# Reading a minibinder's interface with phospholipase A2

The starting design is a 77-residue, three-helix minibinder directed at a phospholipase A2.

Target: MHLFTLLWYNLKFSLHEVFRLVAIHGRWCGPNWTDGRAISARDYKLQGGDFKGSCVDSLDCACREHDKGCSGKSGCSAAADRKLAAKAQWIALTNPKLRSVAQVIASGIALASLTRSR

Starting binder: MTLEEQYEFLKKMLYFLVHRVYENEEDDEEEREEKKKRGIKIVEMLKSIVKNNLDVNDPIVKKMLEFADEVIEYLKQ

A model of the two together, with the target as the first chain:
């Protein structure tokens, strides 16, 4: 019990921090990474964010559009996810410099979209 | 990809998954529980892929499976 309790406790704090602060790429790519800030797209919008901040490349711009489409109370739609996954897959096929990170984005979004009941 | 790189990739995949389960503020208890159940099934599938394709005695593979189990326990909360 002690070791399991300590492991589970450490996981909860570690996962919480990771899930809050992971910038995958640029200024917009990653959960809770919005216009270079460690906040959700929802909170960014509520604070007056307009999603017109710069992108560092085409993948980052695709992530910005996705963040904009995920900024409401209901989070991300299936359409927004498919659009980002498709754009990221295309970038992975056509841009060797971005291939690895584009694969992470495409795969992560596709996997996450499978949790949607509708 | 090295095993260490596969482990890092798996962690990022599971991060996207967990974030998605909790992001929709309009989910009621039933919808949230259904997403958790789907998430658990997805992680179980990933565990099966790991077990079927990698050496389960490798320390890195053991870490992959332990992390996956921790994610499942988190989703069961």
């Amino acid at each position: 019990m002690h070791l399991f309790t300590l492991l589970w406790y450490n996981l909860k704090f570690s996962l919480h921090e990771v899930f809050r602060l992971v910038a995958i790429h640029g200024r917009w790519c990653g959960p809770n990474w919005t216009d270079g800030r460690a906040i959700s797209a929802r909170d960014y919008k509520l604070q007056g964010g307009d999603f017109k901040g710069s992108c560092v490349d085409s993948l980052d711009c695709a992530c910005r559009e996705h963040d904009k489409g995920c900024s409401g109370k209901s989070g991300c739609s299936a359409a927004a996810d498919r659009k980002l996954a498709a754009k990221a897959q295309w970038i992975a096929l056509t841009n060797p410099k971005l291939r690895s990170v584009a694969q992470v984005i495409a795969s992560g979004i596709a996997l996450a979209s499978l949790t949607r009941s509708r | 990809m090295t095993l260490e790189e596969q482990y890092e990739f798996l962690k990022k995949m599971l991060y996207f998954l967990v974030h998605r389960v909790y992001e929709n503020e309009e989910d009621d208890e039933e919808e949230r529980e259904e997403k958790k159940k789907r998430g658990i099934k997805i992680v179980e599938m990933l565990k099966s892929i790991v077990k079927n394709n990698l050496d389960v005695n490798d320390p890195i593979v053991k870490k992959m499976l332990e992390f996956a189990d921790e994610v499942i326990e988190y989703l069961k909360q």

All structures and binding outcomes here are computed, not measured.

The binder's first helix supplies most of the interface, laying Phe9, Met13, Phe16 and Leu17 along the target helix running from Val104 to Thr115. The following loop reaches target Lys73, Ser74 and Arg42. The second helix meets target Leu111 through Ser117, and the third touches target Trp8 and Leu15.

Mutations are always in the binder, and each trial is compared with the working design, the best so far.

## Trial 1

Is Met13 to Asn predicted to hurt binding?

Result: Yes, severely. Met13, in the first helix, lies against target Ser107 and Leu111. The variant has no reliable pose, so any explanation is inference, but short, polar Asn probably covers this partly nonpolar surface poorly.

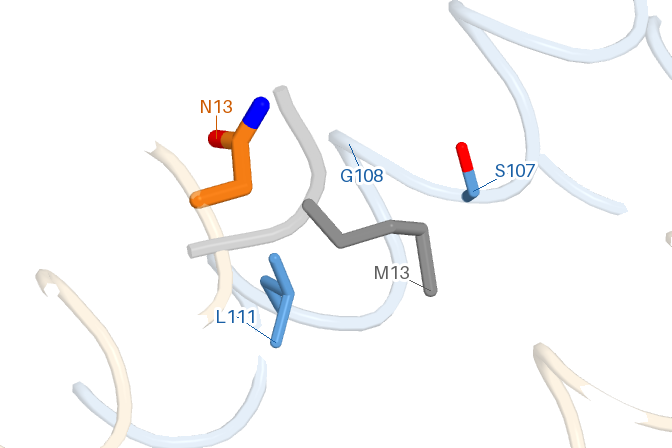
Met13 to Asn near target Ser107, Gly108 and Leu111, with the old side chain gray, the new one orange and target residues blue. Here and below, any dashes link polar atoms that lie close in one sampled model; some don't hold up in repeat predictions, and the text doesn't count them.

## Trial 2

Where does Glu31 to Lys stand against the working design?

Result: Behind it in predicted binding. Glu31, in the second helix, has no consistent target contact, and the variant cannot be placed confidently. Contacts do not explain the loss, though a positive charge may be unwelcome near target Arg118.

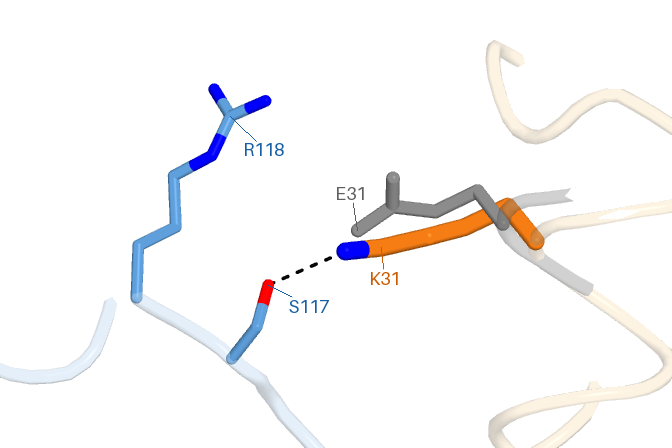
Glu31 to Lys near target Ser117 and Arg118.

## Trial 3

Does Arg38 to Trp damage binding?

Result: It does; predicted binding suffers. Arg38 extends from the second helix along target Thr115, Arg116 and Ser117. With Trp the pose is uncertain, perhaps because a rigid ring cannot follow this polar stretch as flexible Arg does.

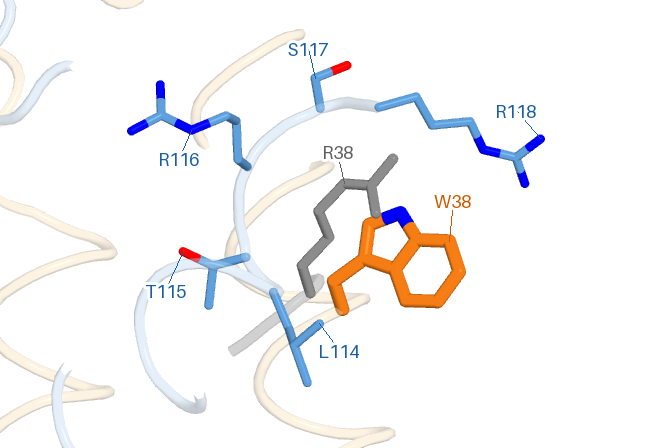
Arg38 to Trp beside target Leu114 through Arg118.

## Trial 4

What is the likely effect of Phe9 to His?

Result: A predicted gain. In the first helix, Phe9 touches only target Val104. His keeps that contact, adds Gln103 and hydrogen-bonds to Ser107, suggesting that a polar ring suits this mixed surface. Binder Leu17 and Leu46 also reach target Leu111, although binder Tyr15 loses its hydrogen bond to the target Pro31 backbone. His9 joins the working design.

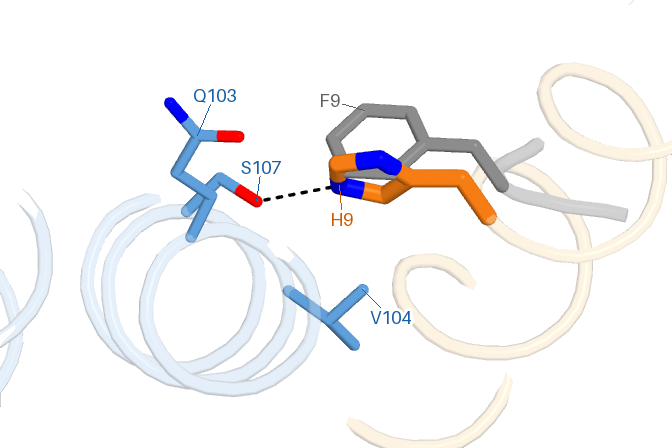
Phe9 to His with target Gln103, Val104 and Ser107.

## Trial 5

Would Arg38 to Gln weaken binding?

Result: Yes, the predicted loss is large. Arg38 now also hydrogen-bonds to the backbone of target Arg116. Gln gives no dependable pose; although it can donate hydrogen bonds, it may be too short to make this one.

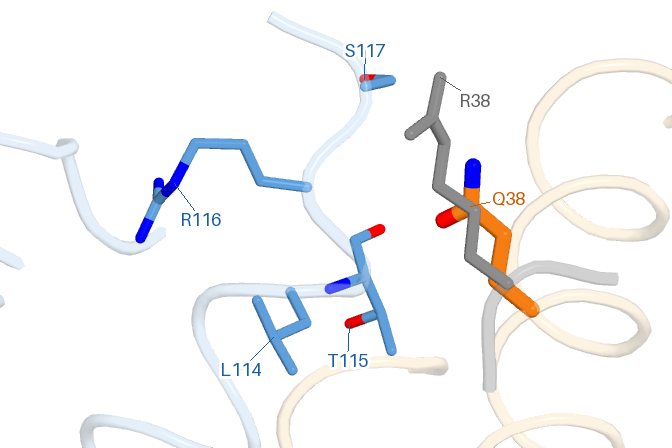
Arg38 to Gln beside target Leu114 through Ser117.

## Trial 6

How does Leu14 to Trp compare with the working design?

Result: It falls far behind in predicted binding. Leu14, in the first helix, only grazes target Leu111, and the variant's placement is unresolved. The bulky ring may crowd the interface or the binder's own helices.

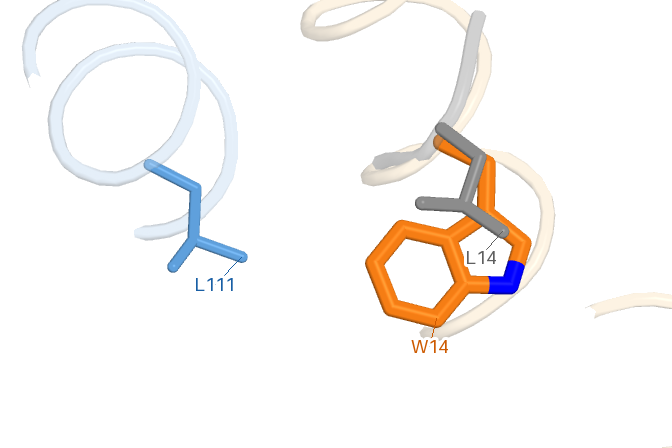
Leu14 to Trp near target Leu111.

## Trial 7

Is Glu31 to Met harmful to binding?

Result: It is; predicted binding declines. Met touches target Ser117, where Glu has no persistent contact, but binder Leu17 loses target Leu111. Since both Lys and Met fall behind, the negative charge may help near the target's arginine-rich end.

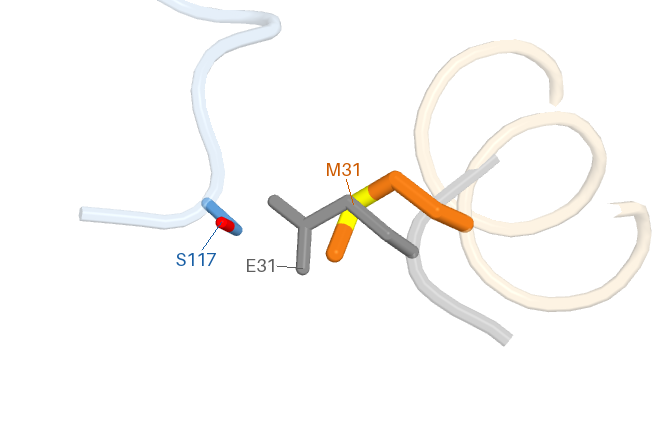
Glu31 to Met beside target Ser117.

## Trial 8

What should be expected from Arg38 to Glu?

Result: A large predicted loss. No trustworthy pose emerges. Glu might seem a partner for target Arg116, but Arg38 bonds to that residue's backbone, and Glu cannot donate such a hydrogen bond. Long reach combined with hydrogen-bond donation appears to matter.

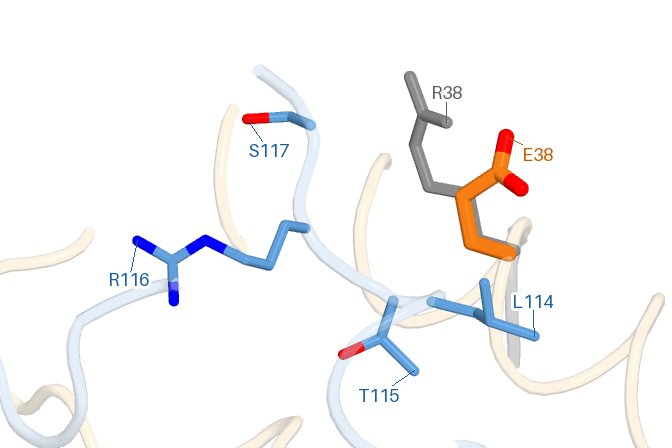
Arg38 to Glu, laid onto the earlier design's pose, beside target Leu114 through Ser117.

## Trial 9

Do Phe16 to Tyr, Arg20 to Val and Glu70 to Ile together hurt binding?

Result: No, they are predicted to help. In the first helix, Tyr16 keeps Phe's contacts with target Ile24, Pro31, Gly108 and Ile109 and adds Gly30. Val20 gives up target Cys76 and a salt bridge to Asp81, keeps Ala112 and meets Arg116. In the third helix, Ile70 brushes target Leu15, where Glu had no lasting contact.

Binder Glu23 gains a salt bridge to target Arg116, possibly helped by removal of the nearby positive Arg20. No mutation can be credited alone, and all three carry forward.

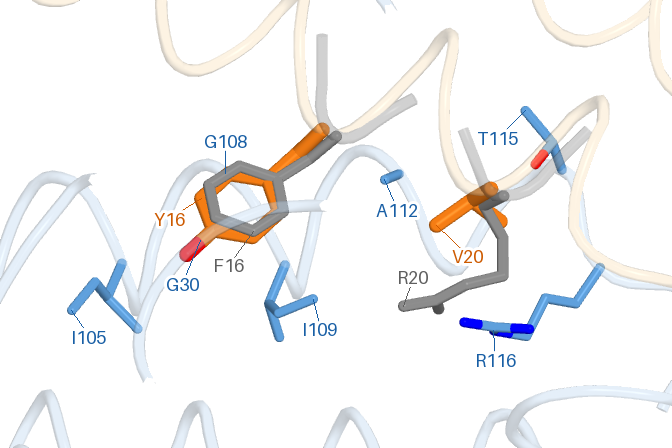
Phe16 to Tyr and Arg20 to Val among target Gly30, Gly108, Ile109, Ala112 and Arg116.

## Trial 10

Where does His9 to Leu place the design?

Result: Far behind in predicted binding. Leu keeps target Val104 but loses Gln103 and the hydrogen bond to Ser107. The pose shifts, and binder Lys12 comes away from target Ile24 and Val104. With Phe also trailing His, nonpolar contact alone seems insufficient here.

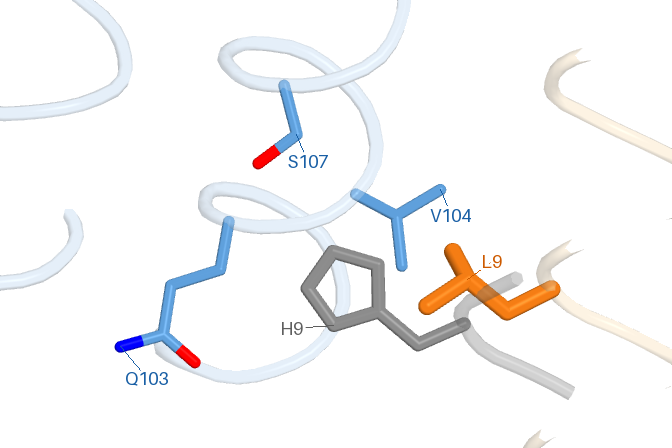
His9 to Leu with target Gln103, Val104 and Ser107.

## Trial 11

Does combining Lys35 to Gln, Arg38 to Asn and Gln77 to Thr damage binding?

Result: It does, heavily, in the prediction. Lys35, in the second helix, only skims target Thr115 and Ser117, as the terminal Gln77 does target Lys12. Arg38 hydrogen-bonds to the backbone of target Thr115 and Arg116. The variant has no convincing pose. Earlier trials make losing Arg38 the suspect, but this one cannot isolate it.

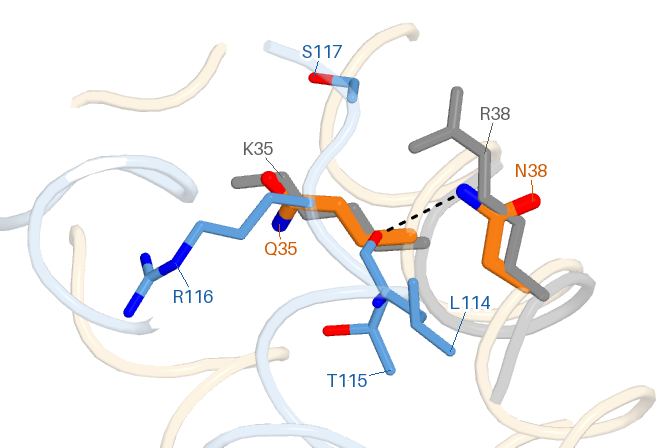
Arg38 to Asn and Lys35 to Gln near target Leu114 through Ser117.

## Trial 12

What is Leu17 to Tyr likely to do?

Result: Cause a large predicted loss. Leu17, in the first helix, rests on target Ala112. With Tyr the binder cannot be positioned reliably, perhaps because the larger ring does not fit between the helices.

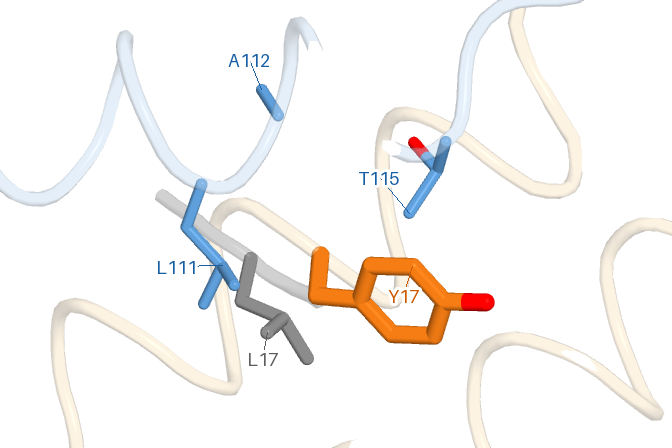
Leu17 to Tyr near target Leu111, Ala112 and Thr115.

## Trial 13

Will Glu23 to Asp cost the design any affinity?

Result: No, predicted binding improves greatly. At the end of the first helix, Asp keeps the salt bridge to target Arg116 and drops the contact with Gly75. Elsewhere, binder Leu14 gains target Phe19, and binder Tyr15 meets target Leu21 and hydrogen-bonds to its backbone. Binder Arg38 loses its bond to the target Arg116 backbone, and binder Tyr74 leaves target His16 and Phe19.

The shorter acid may let the helix settle better, though local contacts alone do not explain so large a gain. Asp23 is kept.

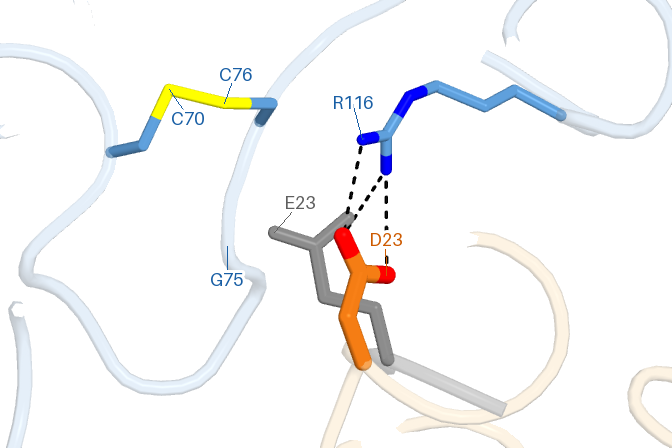
Glu23 to Asp with target Cys70, Gly75, Cys76 and Arg116.

## Trial 14

How does Glu73 to Leu rank against the working design?

Result: About level in predicted binding. Glu73, in the third helix, leans on target Tyr9, which Leu touches only faintly. This contact seems to contribute little, and Glu73 stays.

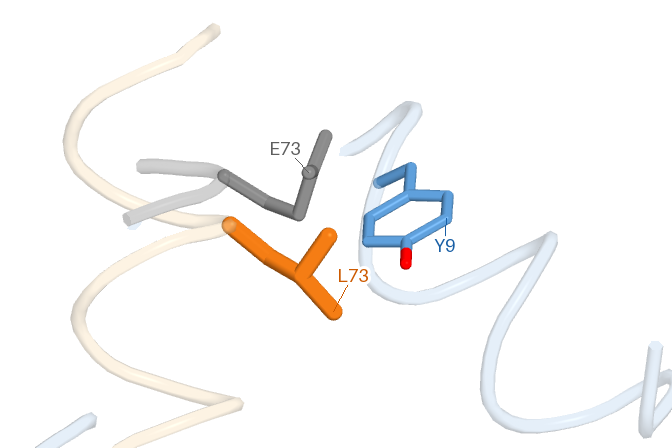
Glu73 to Leu beside target Tyr9.

## Trial 15

Does Ala68 to Gly impair binding?

Result: It does not; predicted binding is essentially stable. Neither residue makes sustained target contact from this third-helix position. Gly generally weakens helices, but no cost shows here. Ala68 stays.

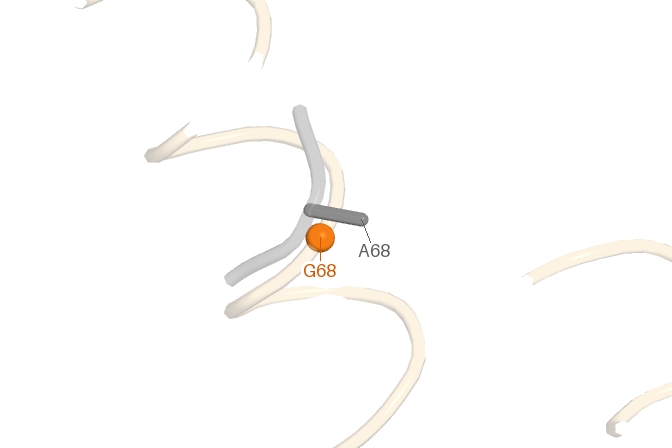
Ala68 to Gly, with no target residue close enough to draw.

## Trial 16

What is the probable effect of Tyr16 to His?

Result: A large predicted loss. His keeps target Pro31, Gly108 and Ile109 but loses Ile24, Gly30 and Ile105, and binder Tyr15 loses its bond to the target Leu21 backbone. The smaller, more polar ring probably underfills a hydrophobic site that accommodates Phe or Tyr.

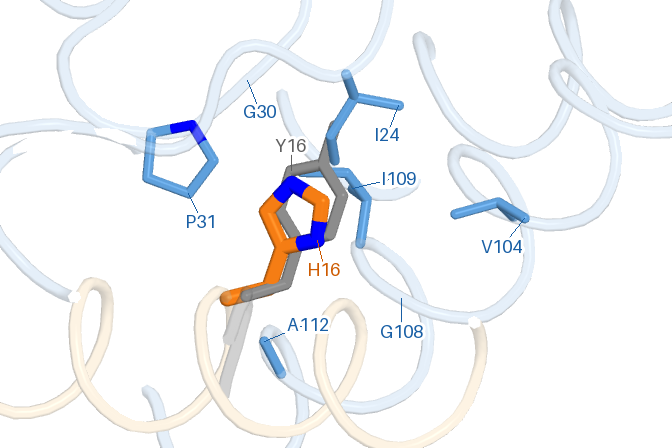
Tyr16 to His among target Ile24, Gly30, Pro31, Gly108 and Ile109.

## What this target wants

The best design comes from trial 13 and carries His9, Tyr16, Val20, Asp23 and Ile70. It is predicted to bind far better than the start, with a confidently modelled interface.

Final binder: MTLEEQYEHLKKMLYYLVHVVYDNEEDDEEEREEKKKRGIKIVEMLKSIVKNNLDVNDPIVKKMLEFADIVIEYLKQ

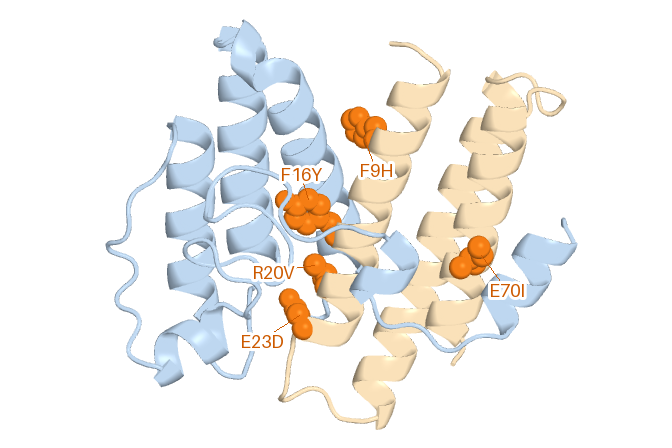
The final complex, with the target pale blue, the binder pale orange and side chains that differ from the start as orange spheres.

The predictions favor a closely fitted first helix on the binder: a hydrogen-bonding ring at position 9 for target Ser107, Met rather than a short polar residue at 13, Leu-sized side chains at 14 and 17, and a large aromatic at 16. Binder Tyr15, never varied, spreads across the target around Phe19, Leu21 and Val22.

Toward the target's end, they favor a short acid at binder position 23 to pair with target Arg116, Glu at 31, and Arg at 38 to reach the target Thr115 backbone. Val20 and Ile70 are supported only in combination with Tyr16, while positions 68 and 73 tolerate the changes tried.

The changes to avoid, by these predictions, are bulky rings at 14 or 17, a purely nonpolar residue at 9, a smaller polar side chain at 13 or 16, and replacing Glu31 or Arg38.